Biochemist: What surface of the target does the binder cover?

Structural biologist: A face made mostly of beta strands, with both nonpolar and charged side chains. It belongs to a DUF5666 domain-containing protein from an Armatimonadota bacterium. All structures and binding outcomes here are computer predictions, not measurements.

Biochemist: The binder is a nanobody, numbered sequentially rather than by an antibody scheme.

The target sequence is: MLRKWLWLGVLAVATSAFAQTYTVQGSAGWGTAVNENGKPGFFRYEVKKIINNDTQKVALQGFFHFTAVNREERTEATVSLVKLTAYGQRITENEKVAEFKGLAVLSVVSPRGGKRVRGEVTVVVKDNRAPNVQEGAPDEILVRFVAGDSTKPFVFKGKVVRGDIVIFERHFPR

The starting nanobody is: QVQLVESGGGLVQPGRSLRLSCAASGYTNSFLYMAWYRQAPGKQRELVASILPDGSTSYADSVKGRFTISRDNGKNTVYLQMNSLKPEDTAVYYCNVLLGDYWGQGTQVTVSS

Modelled complex:
């Protein structure tokens, strides 16, 4: 009687240890996007959400750099991620989208000098191009930065004209 | 815990209007990708409308010009104004928040004579 329960307990523990699995959801990209006014933004990032499927604990990792250039005003605005605080994605037959947030720094350089401010960045990316398909909408990126309680955010929304955005999910062990 | 509660569904005649609401609790921030989806019997769930953190909106072709998504950030509430309703709009409508992949329980919309 007791040995049968011990064997079931050991099997359950061993099965749990063997079945301990992780889901990695993430997005990576590099390139140039152009907004509706023809202004370029340059991006490079990789962000991940690592989920322990047994415990539901989550680890967030990554980097994000984005530079918007306005040549007419000789202004360059750079948003740099300091700490990733949230990540979510949806991958369906018809939609690949990711949103992530974090603590960030906005650096603005202009003829009037420089400014550097801490805040929160929100990024939305859309992976609209299927592999090996030349048609369809371009990839998209939205960058929104807000300093403290400011009501005047920095916003860039553009379509990728060079580079790529990938949204992925992997399961471990495979 | 994040919770989403839809309301405002019902039975209406063609050509009438409904306004759906999605109340979110457990959020401390209003700059989220939020969307309305719908699922008709025997069909896959489909995206109806979305609202991005910058306030810009996107719509399925079948609802453009008739439906309007909006947000009240002070109350963490998203709305779907549905005008000129058609029988093919009959479905369960779901609210979604992308960060965390949260869904409401859904609200039934039925458009029939």
């Amino acid at each position: 009687m007791l040995r049968k329960w011990l064997w079931l307990g050991v099997l359950a523990v061993a099965t749990s240890a063997f079945a301990q699995t992780y889901t990695v959801q993430g997005s990576a990209g590099w390139g140039t996007a152009v907004n509706e006014n023809g202004k370029p933004g340059f991006f490079r990032y990789e962000v991940k959400k690592i989920i322990n499927n047994d415990t539901q604990k989550v680890a967030l990792q990554g980097f994000f750099h984005f530079t918007a250039v306005n040549r007419e005003e000789r202004t360059e605005a750079t948003v740099s991620l300091v700490k990733l605080t949230a990540y979510g994605q949806r991958i369906t037959e018809n939609e690949k989208v990711a949103e992530f947030k974090g603590l960030a720094v906005l650096s603005v350089v202009s003829p009037r000098g420089g400014k550097r401010v801490r805040g929160e960045v929100t990024v939305v990316v859309k992976d609209n191009r299927a592999p090996n398909v030349q048609e369809g909408a371009p990839d998209e990126i939205l960058v929104r930065f807000v300093a403290g309680d400011s009501t005047k955010p920095f916003v860039f929304k553009g379509k990728v004209v060079r580079g790529d955005i990938v949204i992925f999910e992997r399961h471990f062990p495979r | 815990q994040v919770q989403l509660v839809e309301s405002g569904g019902g039975l209406v005649q063609p050509g009438r209007s409904l306004r759906l609401s999605c109340a979110a609790s457990g959020y401390t921030n209003s700059f989220l990708y939020m969307a309305w989806y719908r699922q008709a019997p025997g069909k896959q769930r489909e995206l109806v409308a979305s609202i991005l953190p910058d306030g810009s909106t996107s719509y399925a072709d079948s609802v453009k010009g008739r439906f309007t998504i909006s947000r009240d950030n002070g109350k963490n509430t998203v709305y779907l104004q549905m005008n000129s309703l058609k029988p093919e709009d009959t479905a369960v409508y779901y609210c979604n928040v992308l960060l965390g992949d949260y869904w409401g329980q859904g609200t039934q919309v039925t458009v029939s004579s």

The opening round tries L98W. What does the leucine touch?

Structural biologist: Leu98, in the binder's CDR3 loop, lies across target residues Gly88 to Arg90 and Val97 to Glu99. The substitution comes out far behind in the prediction. No reliable pose emerges, so I can only infer that tryptophan is too bulky for the site.

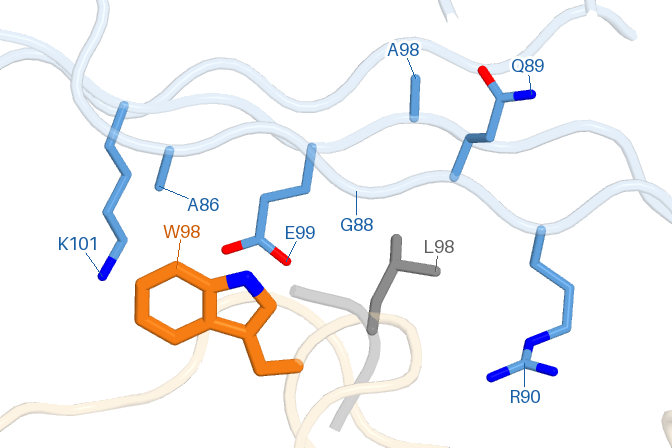
L98W near target Gly88, Arg90 and Glu99, with the old side chain gray, the new one orange and target residues blue. Dashes in these pictures mark polar contacts in a single prediction; the text follows the consensus of the predictions, so the two can differ.

Biochemist: What about L32I, in CDR1?

Structural biologist: Leu32 only grazes the target's Glu99 and Lys101. Isoleucine comes out behind, so we keep the starting sequence. It still brushes Glu99, and such faint contacts don't explain the result.

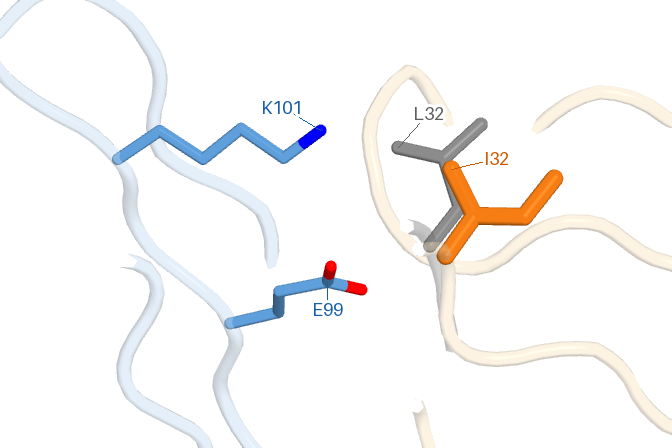
L32I with target Glu99 and Lys101.

Biochemist: And F31P, next door?

Structural biologist: Phe31 rests against the target's Arg144. Proline comes out ahead in the prediction, and this becomes the working design. Pro31 makes no lasting contact itself, but binder Ser30 gains a backbone hydrogen bond to Arg144, and Leu32 settles onto target Thr122 and Val124. Proline restricts the backbone, so it may shape the loop to present its neighbors better. That apparently outweighs some lost contacts at binder Tyr37 and Pro53.

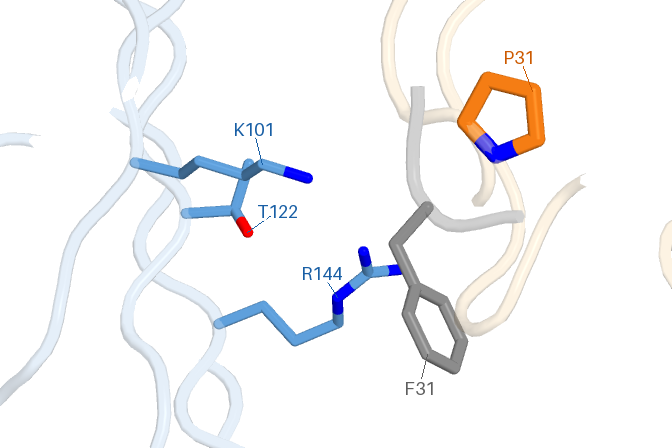
F31P with target Lys101, Thr122 and Arg144.

Biochemist: How does Y33T+N96V fare?

Structural biologist: Tyr33, in CDR1, hydrogen-bonds to target Glu95 and packs against it and Val97, while Asn96, in CDR3, barely reaches target Arg90. The pair comes out behind the working design. The pose shifts, Thr33 bonds to target Glu99 instead of Glu95, and Val96 stays marginal. Losing the tyrosine's reach is a plausible cause, but the substitutions aren't tested separately.

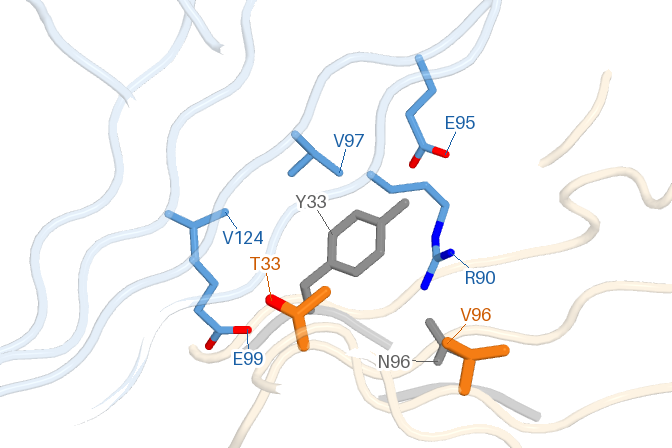
Y33T+N96V with target Arg90, Glu95, Val97 and Glu99.

Biochemist: What happens with L32F?

Structural biologist: Leu32 now sits on a target patch formed by Thr122, Val124, Leu142 and Arg144. The prediction has phenylalanine coming out far behind. The ring keeps those partners and adds Glu99, but binder Ser30 loses its bond to Arg144 and Tyr33 stops packing on Glu95. The larger side chain probably displaces its neighbors, so touching more of the target need not help.

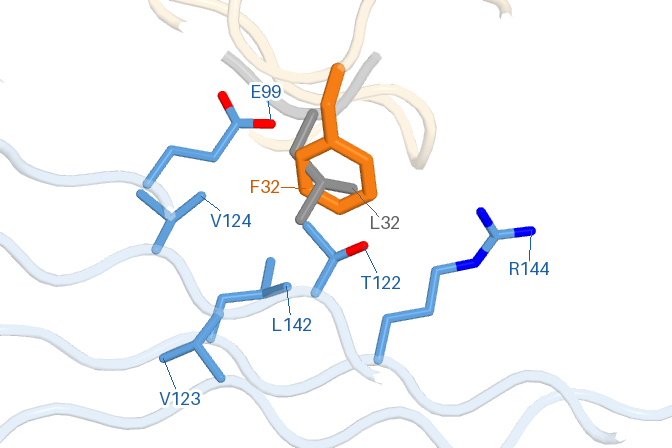
L32F with target Glu99, Thr122, Val124, Leu142 and Arg144.

Biochemist: And S56D+S58N, in CDR2?

Structural biologist: Both serines are at the fringe, Ser56 skimming target Lys157, and Ser58 skimming Glu95 and Lys126. Together the substitutions come out ahead and join Pro31 in the working design. Asp56 forms a salt bridge with Lys157, despite the like charge of target Glu140 nearby. Asn58 hydrogen-bonds to the backbone of Asn94, in a target loop, and packs on Glu95. Either could account for the predicted gain.

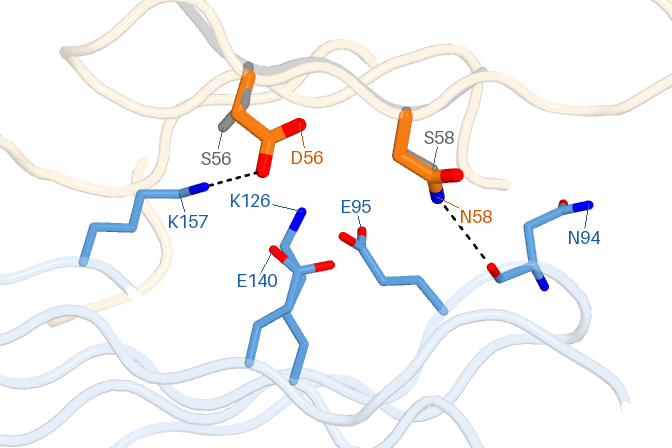
S56D+S58N with target Asn94, Glu95, Glu140 and Lys157.

Biochemist: What does L98Q+L99R do?

Structural biologist: Leu98 occupies the site I described, and Leu99 lies beside it on target Ala86, Tyr87 and Glu99 to Lys101. This variant comes out far behind, with no trustworthy pose. Presumably polar side chains replace that nonpolar packing poorly, and arginine could also be repelled by Lys101. I can't divide the blame between them.

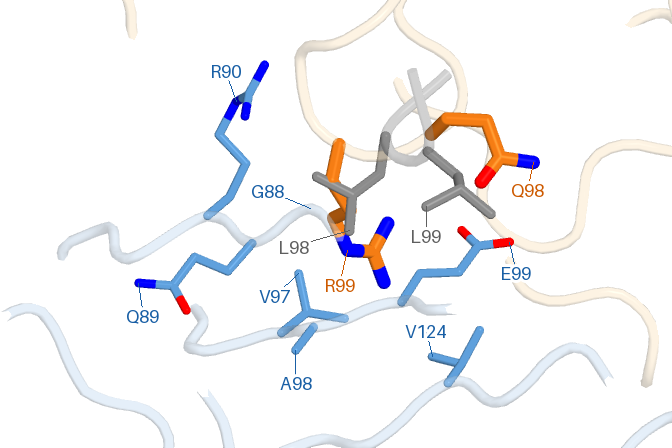
L98Q+L99R laid onto the earlier design's pose, with target Gly88, Arg90, Val97 and Glu99.

Biochemist: How about N29M+N58Y?

Structural biologist: Asn29, in CDR1, has only glancing contact with target Glu120, Arg144 and Val146, while Asn58 has its bond to the Asn94 backbone. In the prediction, the combination comes out far behind. Met29 packs on Arg144 and Val146, and Tyr58 leans on Asn94 without the hydrogen bond. That lost bond may matter, though the methionine could equally be responsible.

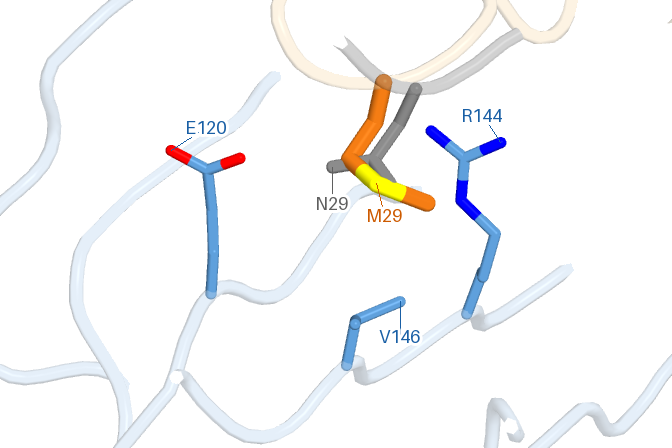
N29M with target Glu120, Arg144 and Val146.

Biochemist: P31F would restore the original residue. What then?

Structural biologist: Pro31 still has no stable partner on the target. The reversal comes out far behind the working design. Phenylalanine finds no partner either, while binder Ser30 loses its bond to Arg144 and Leu32 leaves Leu142. This supports the idea that proline acts through the shape of the loop.

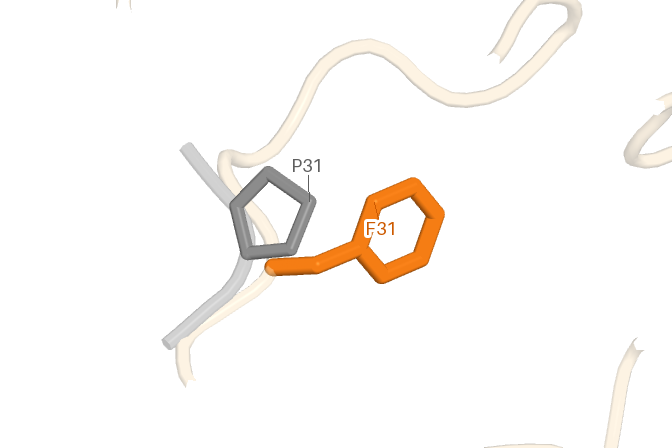
P31F, with no target residue close enough to be drawn.

Biochemist: And L32S?

Structural biologist: It replaces the leucine on the patch around target Val124 and Leu142. Serine comes out behind. The pose moves, Ser32 hydrogen-bonds to target Lys101, and binder Tyr33 loses its packing on Glu95 and Val97. With isoleucine and phenylalanine also trailing, the position seems to want leucine's particular size and shape.

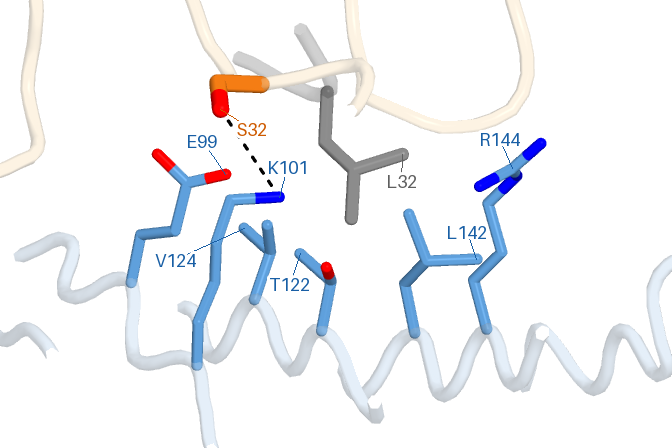
L32S with target Lys101, Thr122, Val124 and Leu142.

Biochemist: What about D56Y+N96Y?

Structural biologist: Asp56 holds the salt bridge to target Lys157, and Asn96 hardly touches Arg90. The two tyrosines come out behind in the prediction. Tyr56 packs on target Glu140 and Lys157, and Tyr96 on Arg90. The added packing may not repay the lost charge pairing, although neither substitution is isolated.

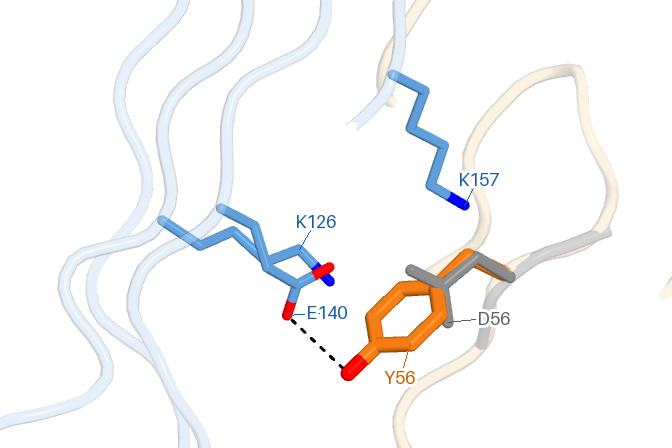
D56Y with target Lys126, Glu140 and Lys157.

Biochemist: How does D101Y compare?

Structural biologist: The binder's Asp101, in CDR3, forms a salt bridge with target Arg90. Here the variant comes out behind. Tyr101 lies against target Lys49, Ala86 and Tyr87 instead, the pose shifts, and binder Tyr33 loses its hold on Glu95. The salt bridge probably helps fix the binder's orientation.

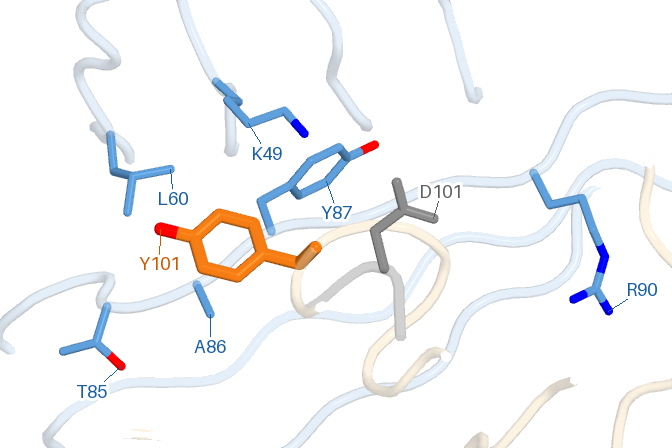
D101Y with target Lys49, Ala86, Tyr87 and Arg90.

Biochemist: Y33F removes just a hydroxyl. What follows?

Structural biologist: That hydroxyl is how Tyr33 can hydrogen-bond to target Glu95, while its ring packs on Glu95 and Val97. Without it, the design comes out far behind. Phe33 contacts Val97 and Val124 but no longer Glu95. Since the threonine variant also loses Glu95, I infer that this position needs a hydrogen-bond donor with enough reach.

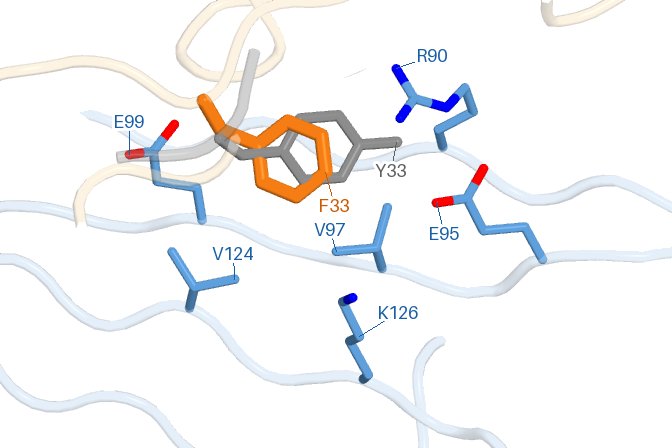
Y33F with target Glu95, Val97 and Val124.

Biochemist: And L99I?

Structural biologist: Leu99 spans target Ala86, Tyr87, Glu99, Phe100 and Lys101. Its isomer comes out far behind in the prediction. Ile99 keeps all of these except Lys101. Branching closer to the backbone may spoil the fit, but the contacts hardly explain so large a drop.

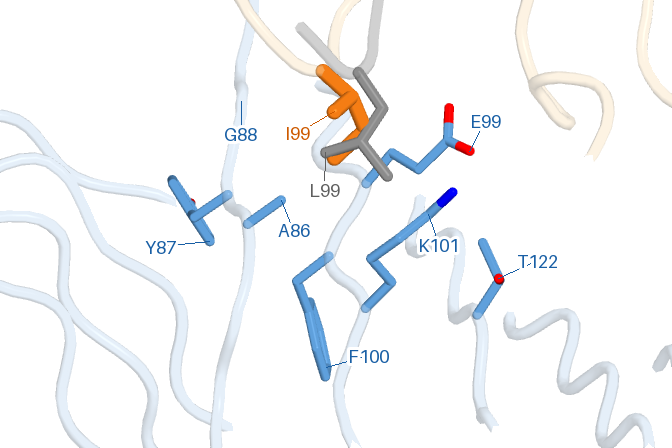
L99I with target Ala86, Tyr87, Glu99, Phe100 and Lys101.

Biochemist: What does P53S do?

Structural biologist: Pro53, in CDR2, only brushes target Leu142 in the working design. Serine comes out ahead and is kept. It touches Leu142 just as lightly, and binder Asp56 stops packing on Lys157 while keeping its salt bridge. Greater loop flexibility might help, but the contacts give no clear reason.

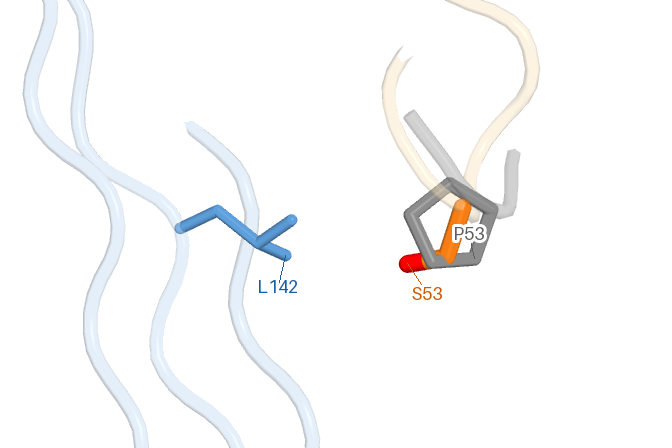
P53S with target Leu142.

Biochemist: Which design is best overall?

Structural biologist: The one carrying F31P+P53S+S56D+S58N. It comes out far ahead of the start, with a confidently predicted interface.

Its sequence is: QVQLVESGGGLVQPGRSLRLSCAASGYTNSPLYMAWYRQAPGKQRELVASILSDGDTNYADSVKGRFTISRDNGKNTVYLQMNSLKPEDTAVYYCNVLLGDYWGQGTQVTVSS

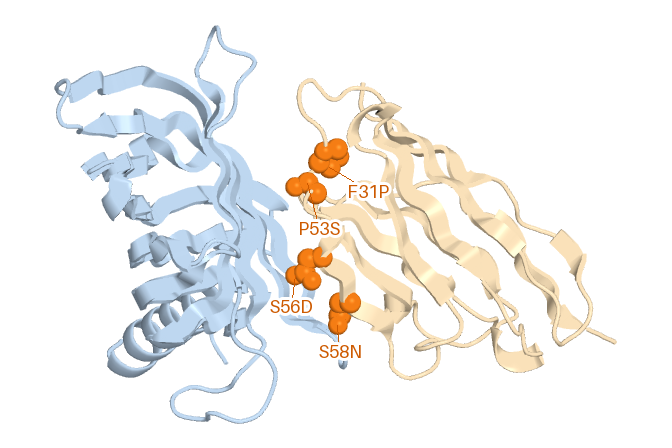
The final complex, with the target pale blue, the binder pale orange and side chains that differ from the start as orange spheres.

Biochemist: So what does this target want from a binder?

Structural biologist: The predictions favor leucines at binder positions 98 and 99, lying across the target strands around Gly88 and Glu99, and another at 32, on the patch around Val124 and Leu142. Proline at 31 seems to position that leucine, and serine is preferred to proline at 53.

Around this packing they favor matched polar partners: binder Tyr33 bonding to target Glu95, and Asp101 pairing with Arg90. Binder Asp56, which shares target Lys157 with Asp54, and Asn58, on the Asn94 backbone, are favored as a pair.

The predictions argue against enlarging or reshaping those leucines, making them polar, removing Tyr33's hydroxyl, or trading salt bridges and hydrogen bonds for aromatic bulk.